Nanobody edits against a bacterial Peptidase A2 domain-containing protein

The target is a Peptidase A2 domain-containing protein from Bacteria, and the binder is a nanobody, with residues numbered sequentially along each chain.

Target sequence: MPNITVFDPSEYHVRLVGRMRTAAGLDYEYRAILDTGAPFTEFSDQFLHAAGVLPGIASSVSTKHGLQTQKYRRLKLLRIDICGHVIEDMQVYVSHFEKHWGVDALIGLDFFRQFCVTINYNAGQIITEPYEV

Starting nanobody: QVQLVESGGGLVQAGGSLRLSCTASGYTDSITAMAWYRQAPGKERELVAAINSVGNAHYADSVKGRFTISRDNTKNTVSLQMDSLKPEDTAVYYCNAIEYDEDEEDWKKFWGQGTQVTVSS

Predicted structure:
Amino acid sequence: MPNITVFDPSEYHVRLVGRMRTAAGLDYEYRAILDTGAPFTEFSDQFLHAAGVLPGIASSVSTKHGLQTQKYRRLKLLRIDICGHVIEDMQVYVSHFEKHWGVDALIGLDFFRQFCVTINYNAGQIITEPYEV
Amino acid sequence: QVQLVESGGGLVQAGGSLRLSCTASGYTDSITAMAWYRQAPGKERELVAAINSVGNAHYADSVKGRFTISRDNTKNTVSLQMDSLKPEDTAVYYCNAIEYDEDEEDWKKFWGQGTQVTVSS
């Protein structure tokens, strides 16, 4: 069954809203940009820190050379809703986002390649249909 | 390995107060949340309150306004201040800690042994 996600076609970026459940069982809403130029989905370290899912986090999110050398390269999200599809055990990258981007995540091709994806700017819709293997 | 030691349980009359304490040892900076659960006889274990490493707290509806969770990151201690206690708060209270294991790339939960809270009318 295809899922339909609505976006505002007057904006420069295609923006999505999704939901994440933490290991503590708490639910958080996140804002994302569809980024077909990204091979992998990324979440901001600031959002993940505020959701309490980054290990050992101090107030600084740029942190030690480890971020640039892959300290927060991957994190398993136990349950995440993207475009109405619930995904369990999704591996994502952790990156530092610019504040002016106004989003918590970039949804990449690691998600979208599982679907037949239609972006209809006239209707302001993204249609995601799982295809049979 | 993370080890959790609870204290502060006991017998109290309705309307009274108790403060539970739990100290984590053997953990790394990988603990992202700590919580209190409780289990009454014949019931399933339920979340009472949780607090993450940045101080955001969540409470079960049944305890909101009466219980306060707090965390001392320097002593690795989580506390539950329980005020206006009711007989229905009678249960074994368990401390819980949540850690992300980077080697296994998975979340782990650790539990204390529990402390009894009894509220008499």
């Amino acid at each position: 069954m295809p899922n339909i996600t609505v976006f505002d076609p007057s904006e420069y970026h295609v923006r999505l809203v999704g939901r994440m459940r933490t290991a503590a069982g708490l639910d958080y809403e996140y804002r994302a940009i569809l980024d077909t130029g990204a091979p992998f989905t990324e979440f901001s370290d600031q959002f993940l820190h505020a959701a309490g899912v980054l290990p050992g986090i101090a107030s600084s999110v740029s942190t030690k050379h480890g971020l640039q050398t892959q300290k927060y390269r991957r994190l398993k999200l136990l349950r995440i809703d993207i475009c109405g599809h619930v995904i369990e055990d999704m591996q994502v990258y952790v990156s530092h986002f610019e504040k002016h981007w106004g989003v918590d995540a970039l949804i990449g091709l690691d998600f979208f390649r599982q679907f037949c994806v239609t972006i209809n700017y006239n209707a302001g819709q993204i249609i995601t249909e799982p295809y049979e293997v | 390995q993370v080890q959790l030691v609870e204290s502060g349980g006991g017998l109290v009359q309705a309307g009274g107060s108790l403060r539970l304490s739990c100290t984590a040892s053997g953990y790394t900076d990988s603990i992202t949340a700590m919580a209190w659960y409780r289990q009454a006889p014949g019931k399933e274990r339920e979340l009472v309150a949780a607090i993450n490493s940045v101080g955001n707290a969540h409470y079960a509806d049944s305890v909101k306004g009466r219980f306060t969770i707090s965390r001392d990151n320097t002593k690795n201690t989580v506390s539950l201040q329980m005020d206006s206690l009711k007989p229905e708060d009678t249960a074994v209270y368990y401390c819980n800690a949540i850690e992300y294991d980077e080697d296994e790339e998975d979340w782990k939960k650790f539990w204390g042994q529990g402390t009894q809270v009894t509220v008499s009318s």

Every structure and every outcome described here was computed by a model; none was measured in an experiment.

1. The first design changed N to D at position 56, in CDR2. In the starting nanobody, the N56 side chain hydrogen-bonded to the backbone of the target's A50. Predicted affinity was far higher, and the edit was carried forward. D56 turned to the target's Y28, packing against its ring and hydrogen-bonding to it, while the binder's Y100 also came to rest on the target's K76. A short acidic side chain probably suits the tyrosine's hydroxyl.

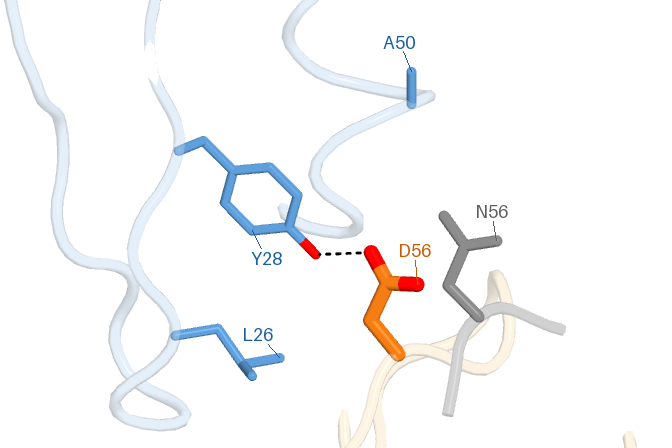
N56D, with the old side chain in gray, the new one in orange and target residues L26, Y28 and A50 in blue. These views use one predicted model apiece and draw its polar contacts as dashes; some don't hold up in repeat predictions, and the text doesn't count them.

2. The next design changed N to H at position 52, also in CDR2. N52 packed on the target's L26 and G52, and its side chain hydrogen-bonded to Y28 and to the backbone of A51. By the score the design was far inferior, so N52 stayed. The model could not place the variant reliably, which leaves no new contacts to read. The bulkier histidine ring may not fit where the compact amide did.

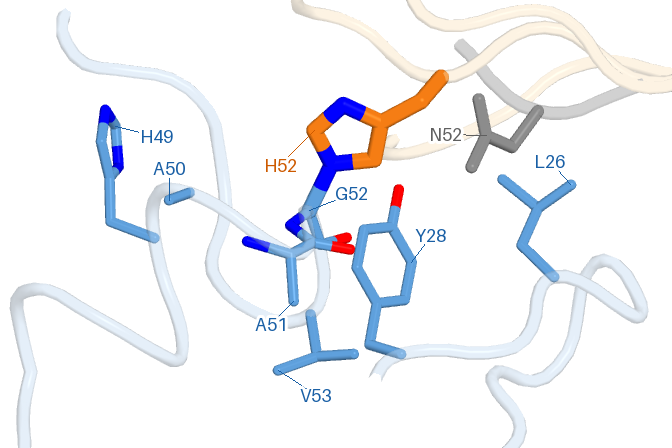
N52H, with target residues L26, Y28, H49, A50, A51, G52 and V53.

3. Here the edit was W to M at position 107, in CDR3. W107 packed on the target's A23, V53 and L78, and its side chain hydrogen-bonded to the backbone of K76. Predicted affinity was lower, and the incumbent kept its tryptophan. M107 touched only A23. Elsewhere, Y100 lost its contacts with K76, and the binder's E102 lost a salt bridge with the target's R73. Methionine is greasy but has neither an aromatic ring nor a group that could replace the hydrogen bond, a likely reason for the loss.

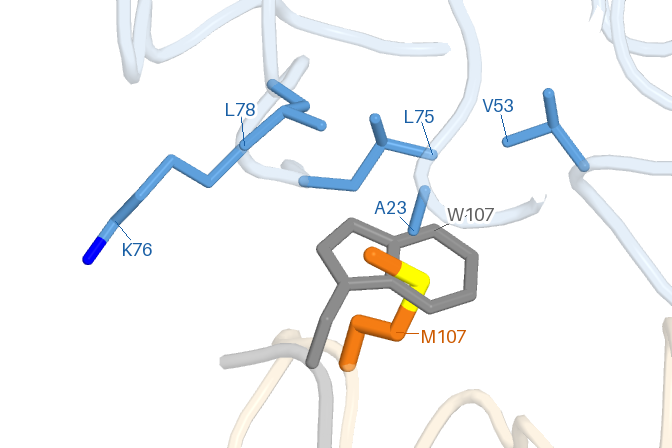
W107M, with target residues A23, V53, L75, K76 and L78.

4. Position 56 came up again, this time D to E. In the incumbent, D56 packed on the target's Y28 and hydrogen-bonded to it. The glutamate design was inferior by the score and was dropped. E56 still lay against Y28, but the hydrogen bond was gone. Since the charge is unchanged, the extra length of glutamate is the probable culprit.

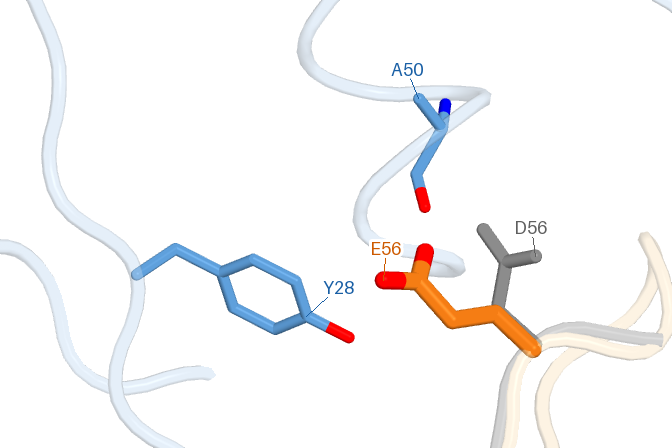
D56E, with the old binder laid onto the new pose and target residues Y28 and A50 drawn.

5. This design changed N to D at position 52, where N52 held the target's Y28 and the backbone of A51 by hydrogen bonds and packed on L26 and G52. Predicted affinity was far lower, and N52 remained. Again the model gave no dependable placement. Aspartate is almost the same size as asparagine, so the likely difficulty is the added negative charge or the lost amide.

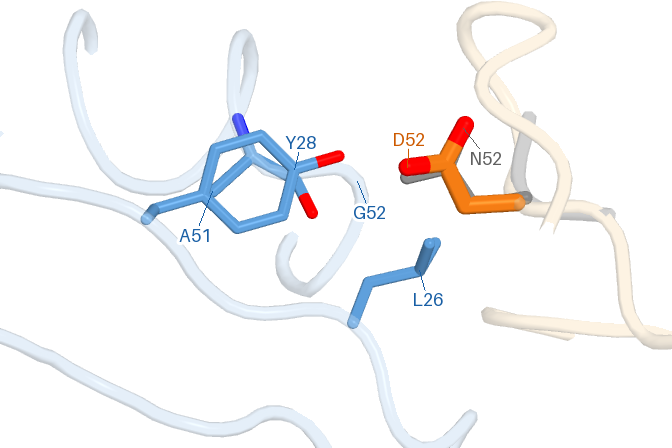
N52D, laid onto the earlier design's pose, with target residues L26, Y28, A51 and G52.

6. In CDR1, the edit was T to I at position 32. T32 packed on the target's V53 and P55. The result was inferior by the score, and the threonine was retained. I32 kept P55 but lost V53. W107 gained packing on the target's L75, while the binder's E105 lost a salt bridge with R74. The bulkier, wholly nonpolar side chain may sit less well here, though the contacts explain the drop only in part.

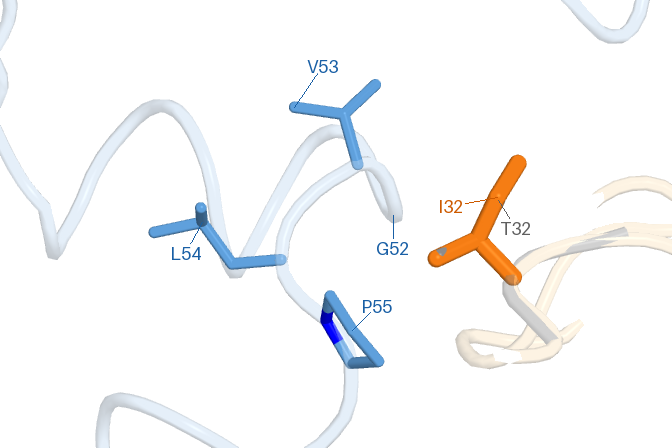
T32I, with target residues G52, V53, L54 and P55.

7. A third edit at position 52 was N to V, replacing the same network of contacts with L26, Y28, A51 and G52 of the target. Predicted affinity was lower, and N52 stayed in the incumbent. V52 packed only on G52, and D56 lost its hydrogen bond to Y28. There were gains: T32 hydrogen-bonded to the backbone of the target's G52, the binder's own A50 packed on L26, and V54 packed on H49. Valine cannot form side-chain hydrogen bonds, and these gains evidently did not make up for that.

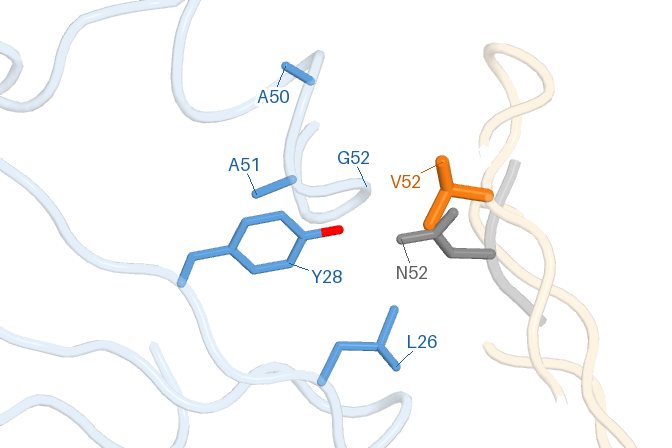
N52V, with target residues L26, Y28, A50, A51 and G52.

8. The next design put L in place of D at position 56, where the aspartate packed on and hydrogen-bonded to the target's Y28. It was far inferior by the score, and D56 was kept. The model was unsure where the variant sits, so its contacts cannot be described. Leucine cannot hydrogen-bond to the tyrosine, which may account for much of the loss.

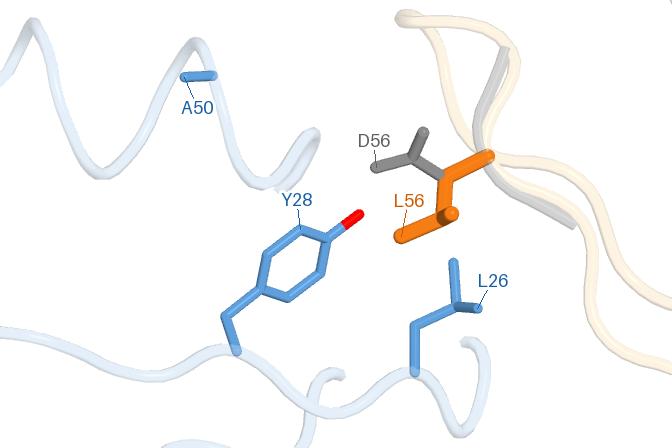
D56L, laid onto the earlier design's pose, with target residues L26, Y28 and A50.

9. In CDR3, Y was changed to R at position 100. Y100 packed on the target's L75 and K76, and its side chain hydrogen-bonded to the backbone of K76. Predicted affinity was far lower, and the tyrosine stayed. No reliable pose emerged. This stretch of the target already carries R73, R74 and K76, so a further positive charge would probably be repelled.

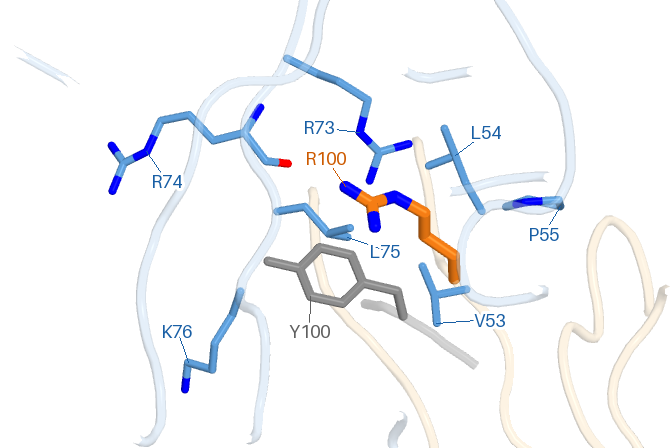
Y100R, laid onto the earlier design's pose, with target residues V53, L54, P55, R73, R74, L75 and K76.

10. Still in CDR3, this design changed E to D at position 102. E102 formed a salt bridge with the target's R73. Predicted affinity was higher, and D102 joined the incumbent. It gave up the salt bridge and packed on Y72 instead. Elsewhere, the backbone of D29 hydrogen-bonded to the target's S59, the S30 side chain to Y72, and the S53 side chain to the backbone of L54. The shorter acid may let the binder settle closer, but the contacts do not prove it.

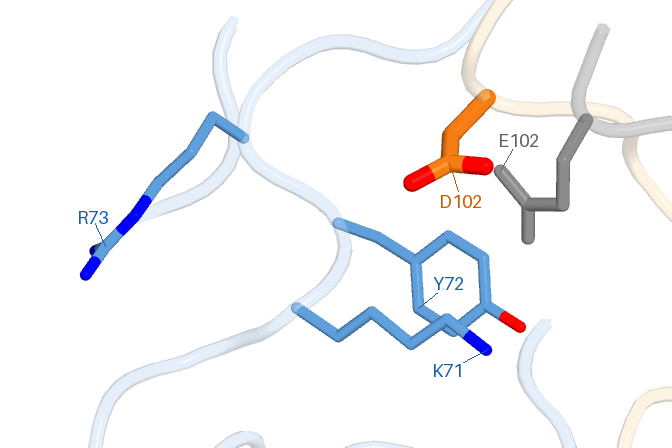
E102D, with target residues K71, Y72 and R73.

11. The edit in CDR1 was D to G at position 29, where the residue's backbone, not its side chain, hydrogen-bonded to the target's S59. The design was far inferior by the score, and D29 was kept. G29 made no lasting contact. S30 lost its bond to Y72 and packed on P55, T32 came away from L54, and S53 lost its bond to the L54 backbone. Glycine is the most flexible residue, so it may have loosened the loop.

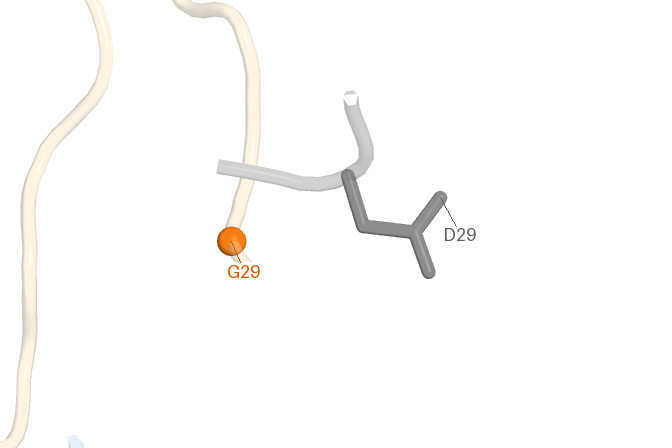
D29G, with the old binder laid onto the new pose and no target residue close enough to be drawn.

12. Next door, S became F at position 30. S30 hydrogen-bonded to the target's Y72. Predicted affinity was higher, and F30 was carried forward. It packed on the target's L54 and P55. T32 exchanged its packing on V53 and L54 for side-chain hydrogen bonds to the backbones of G52 and V53, and the binder's A33 packed on A24, although D29 lost its bond to S59. A large aromatic ring suits the nonpolar leucine and proline, a plausible source of the gain.

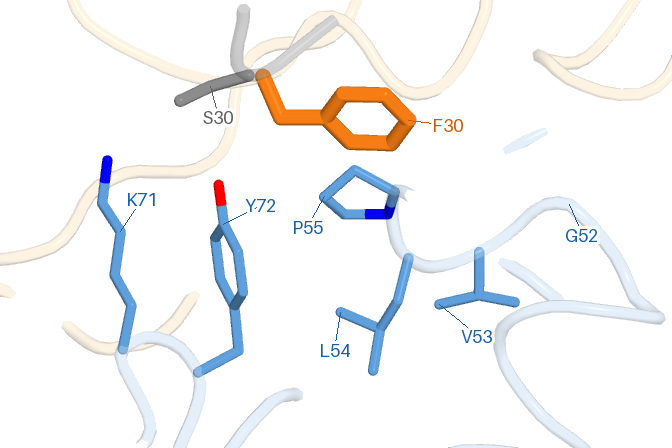
S30F, with target residues G52, V53, L54, P55, K71 and Y72.

13. Position 107 returned with W to Y. In the incumbent, W107 packed on the target's A23, V53 and L75 and hydrogen-bonded to the backbone of K76. The score hardly moved, so the tryptophan stayed. Y107 kept A23 and the hydrogen bond, and packed on K76 and L78 in place of V53 and L75. T32 lost its bond to the V53 backbone, and D106 its packing on K76. Tyrosine is also aromatic and able to hydrogen-bond, which probably explains the near tie.

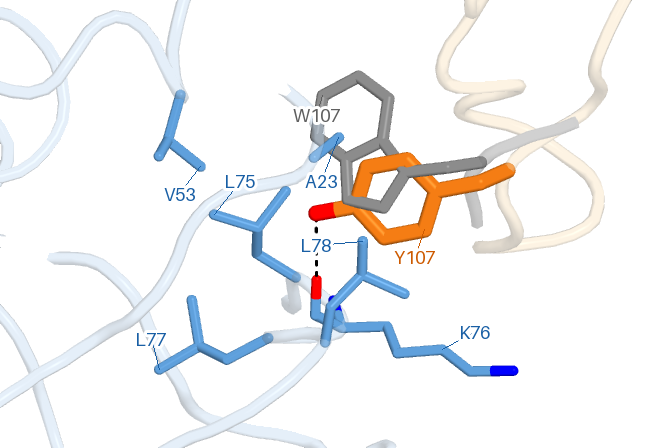
W107Y, with target residues A23, V53, L75, K76, L77 and L78.

14. This design changed E to Y at position 105, in CDR3. E105 formed salt bridges with the target's R73 and R74, packed on R74, and hydrogen-bonded to Q91 through its backbone. Predicted affinity was essentially unchanged, and E105 was retained. Y105 lost both salt bridges but kept the R74 packing and the Q91 bond, and added a backbone-to-backbone hydrogen bond with K76. N52 also packed on G52. These contacts may offset the lost charge pairing.

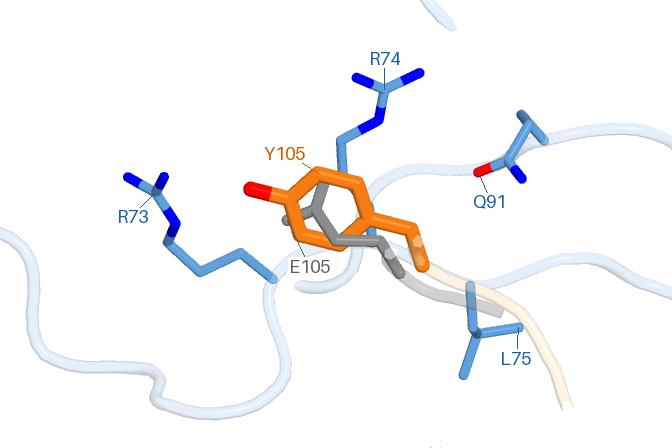
E105Y, with target residues R73, R74, L75 and Q91.

15. Position 30 was revisited with F to G, removing the ring that packed on the target's L54 and P55. The design was inferior by the score, and F30 stayed. G30 made only slight contact with P55 and Y72. T32 went back to packing, on V53, L54 and P55, but lost its hydrogen bonds to the backbones of G52 and V53, and S53 lost its bond to the G52 backbone. With no side chain, glycine cannot cover the nonpolar patch, which fits the drop.

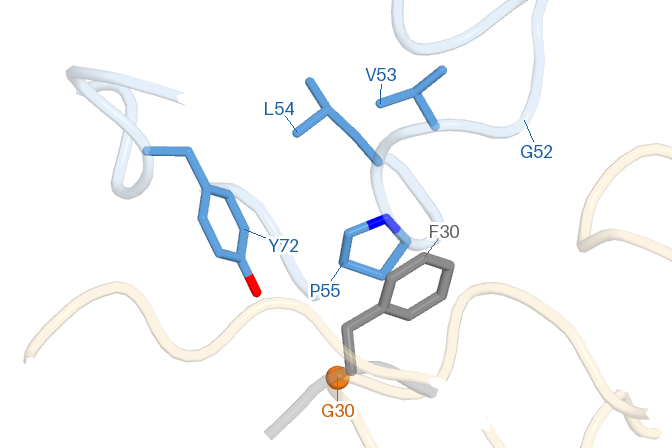
F30G, with target residues G52, V53, L54, P55 and Y72.

16. The edit was W to V at position 107, where the tryptophan packed on the target's A23, V53 and L75 and bonded to the K76 backbone. Predicted affinity was far lower, and W107 was kept. V107 reached A23 and L78 but lost the hydrogen bond. T32 lost its bond to the V53 backbone, and the binder's H58 its packing on G25. Valine is probably too small, and it cannot hydrogen-bond through its side chain.

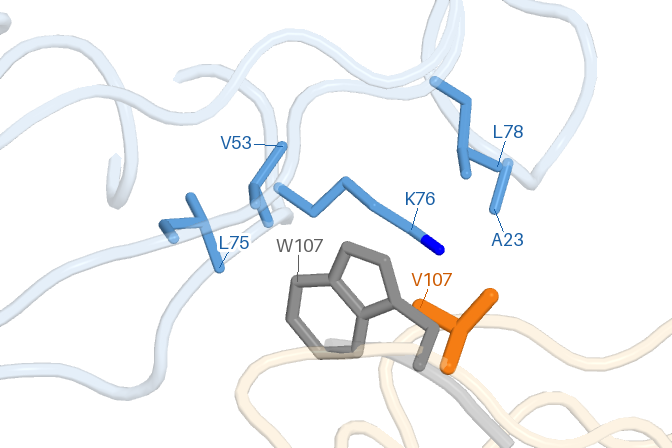
W107V, with target residues A23, V53, L75, K76 and L78.

17. The last design changed A to W at position 57, in CDR2, where the alanine only grazed the target's L26. By the score it was level with the incumbent, and A57 stayed. W57 made no more of L26 than alanine had, while H58 lost its bond to the A24 backbone and its packing on G25. The added bulk seems to find little to cover.

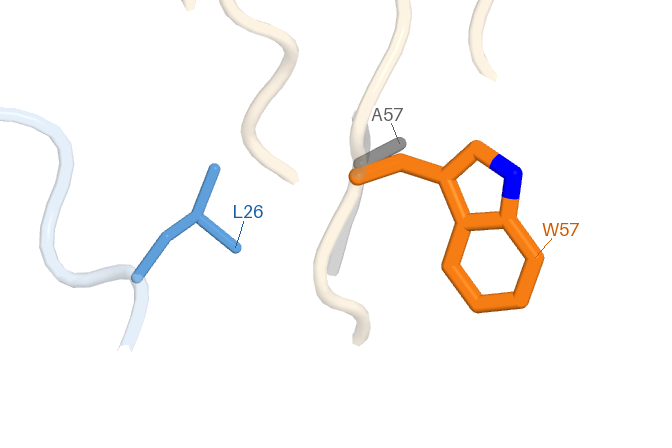
A57W, with target residue L26.

The best design overall therefore carries three edits, N56D, E102D and S30F, and its predicted affinity is far higher than that of the start.

Final nanobody: QVQLVESGGGLVQAGGSLRLSCTASGYTDFITAMAWYRQAPGKERELVAAINSVGDAHYADSVKGRFTISRDNTKNTVSLQMDSLKPEDTAVYYCNAIEYDDDEEDWKKFWGQGTQVTVSS

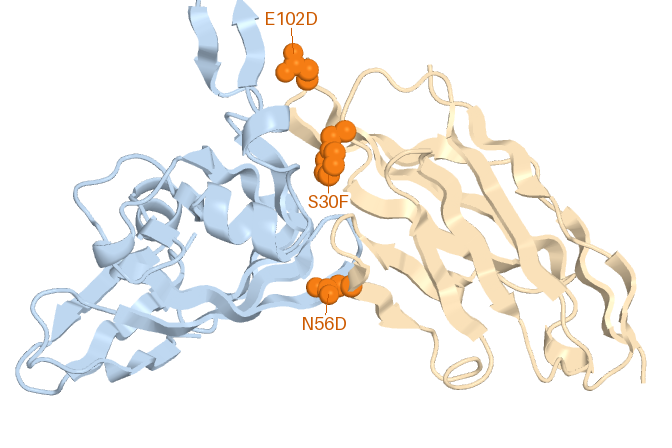
The whole final complex, with the target in pale blue, the binder in pale orange and the side chains that differ from the start as orange spheres.

What the predictions favor is a binder that combines aromatic packing with well-placed polar groups. In CDR3, position 107 wants an aromatic side chain that also hydrogen-bonds to the K76 backbone: tryptophan and tyrosine scored alike, while methionine and valine lost ground. Y100 lies beside a positively charged stretch of the target, where arginine fared badly. Acids suit that stretch, and D106 pairs with K76 in the final model, but no single salt bridge looks indispensable: E105 could become tyrosine at little cost, and E102D scored better despite losing its pairing with R73.

In CDR2, position 52 favors asparagine, which reaches both Y28 and the A51 backbone; histidine, aspartate and valine all scored worse. Position 56 favors a short acid facing Y28, since asparagine, glutamate and leucine were each inferior. Bulk at position 57 bought nothing.

In CDR1, position 30 favors a large aromatic ring over L54 and P55, with serine and glycine both weaker by prediction. Position 32 favors threonine over isoleucine, and glycine at position 29 is best avoided, though the contacts explain those two results less fully. In short, the predictions reward aromatic rings on the nonpolar patches and compact polar groups near Y28, and they warn against added positive charge beside R73, R74 and K76.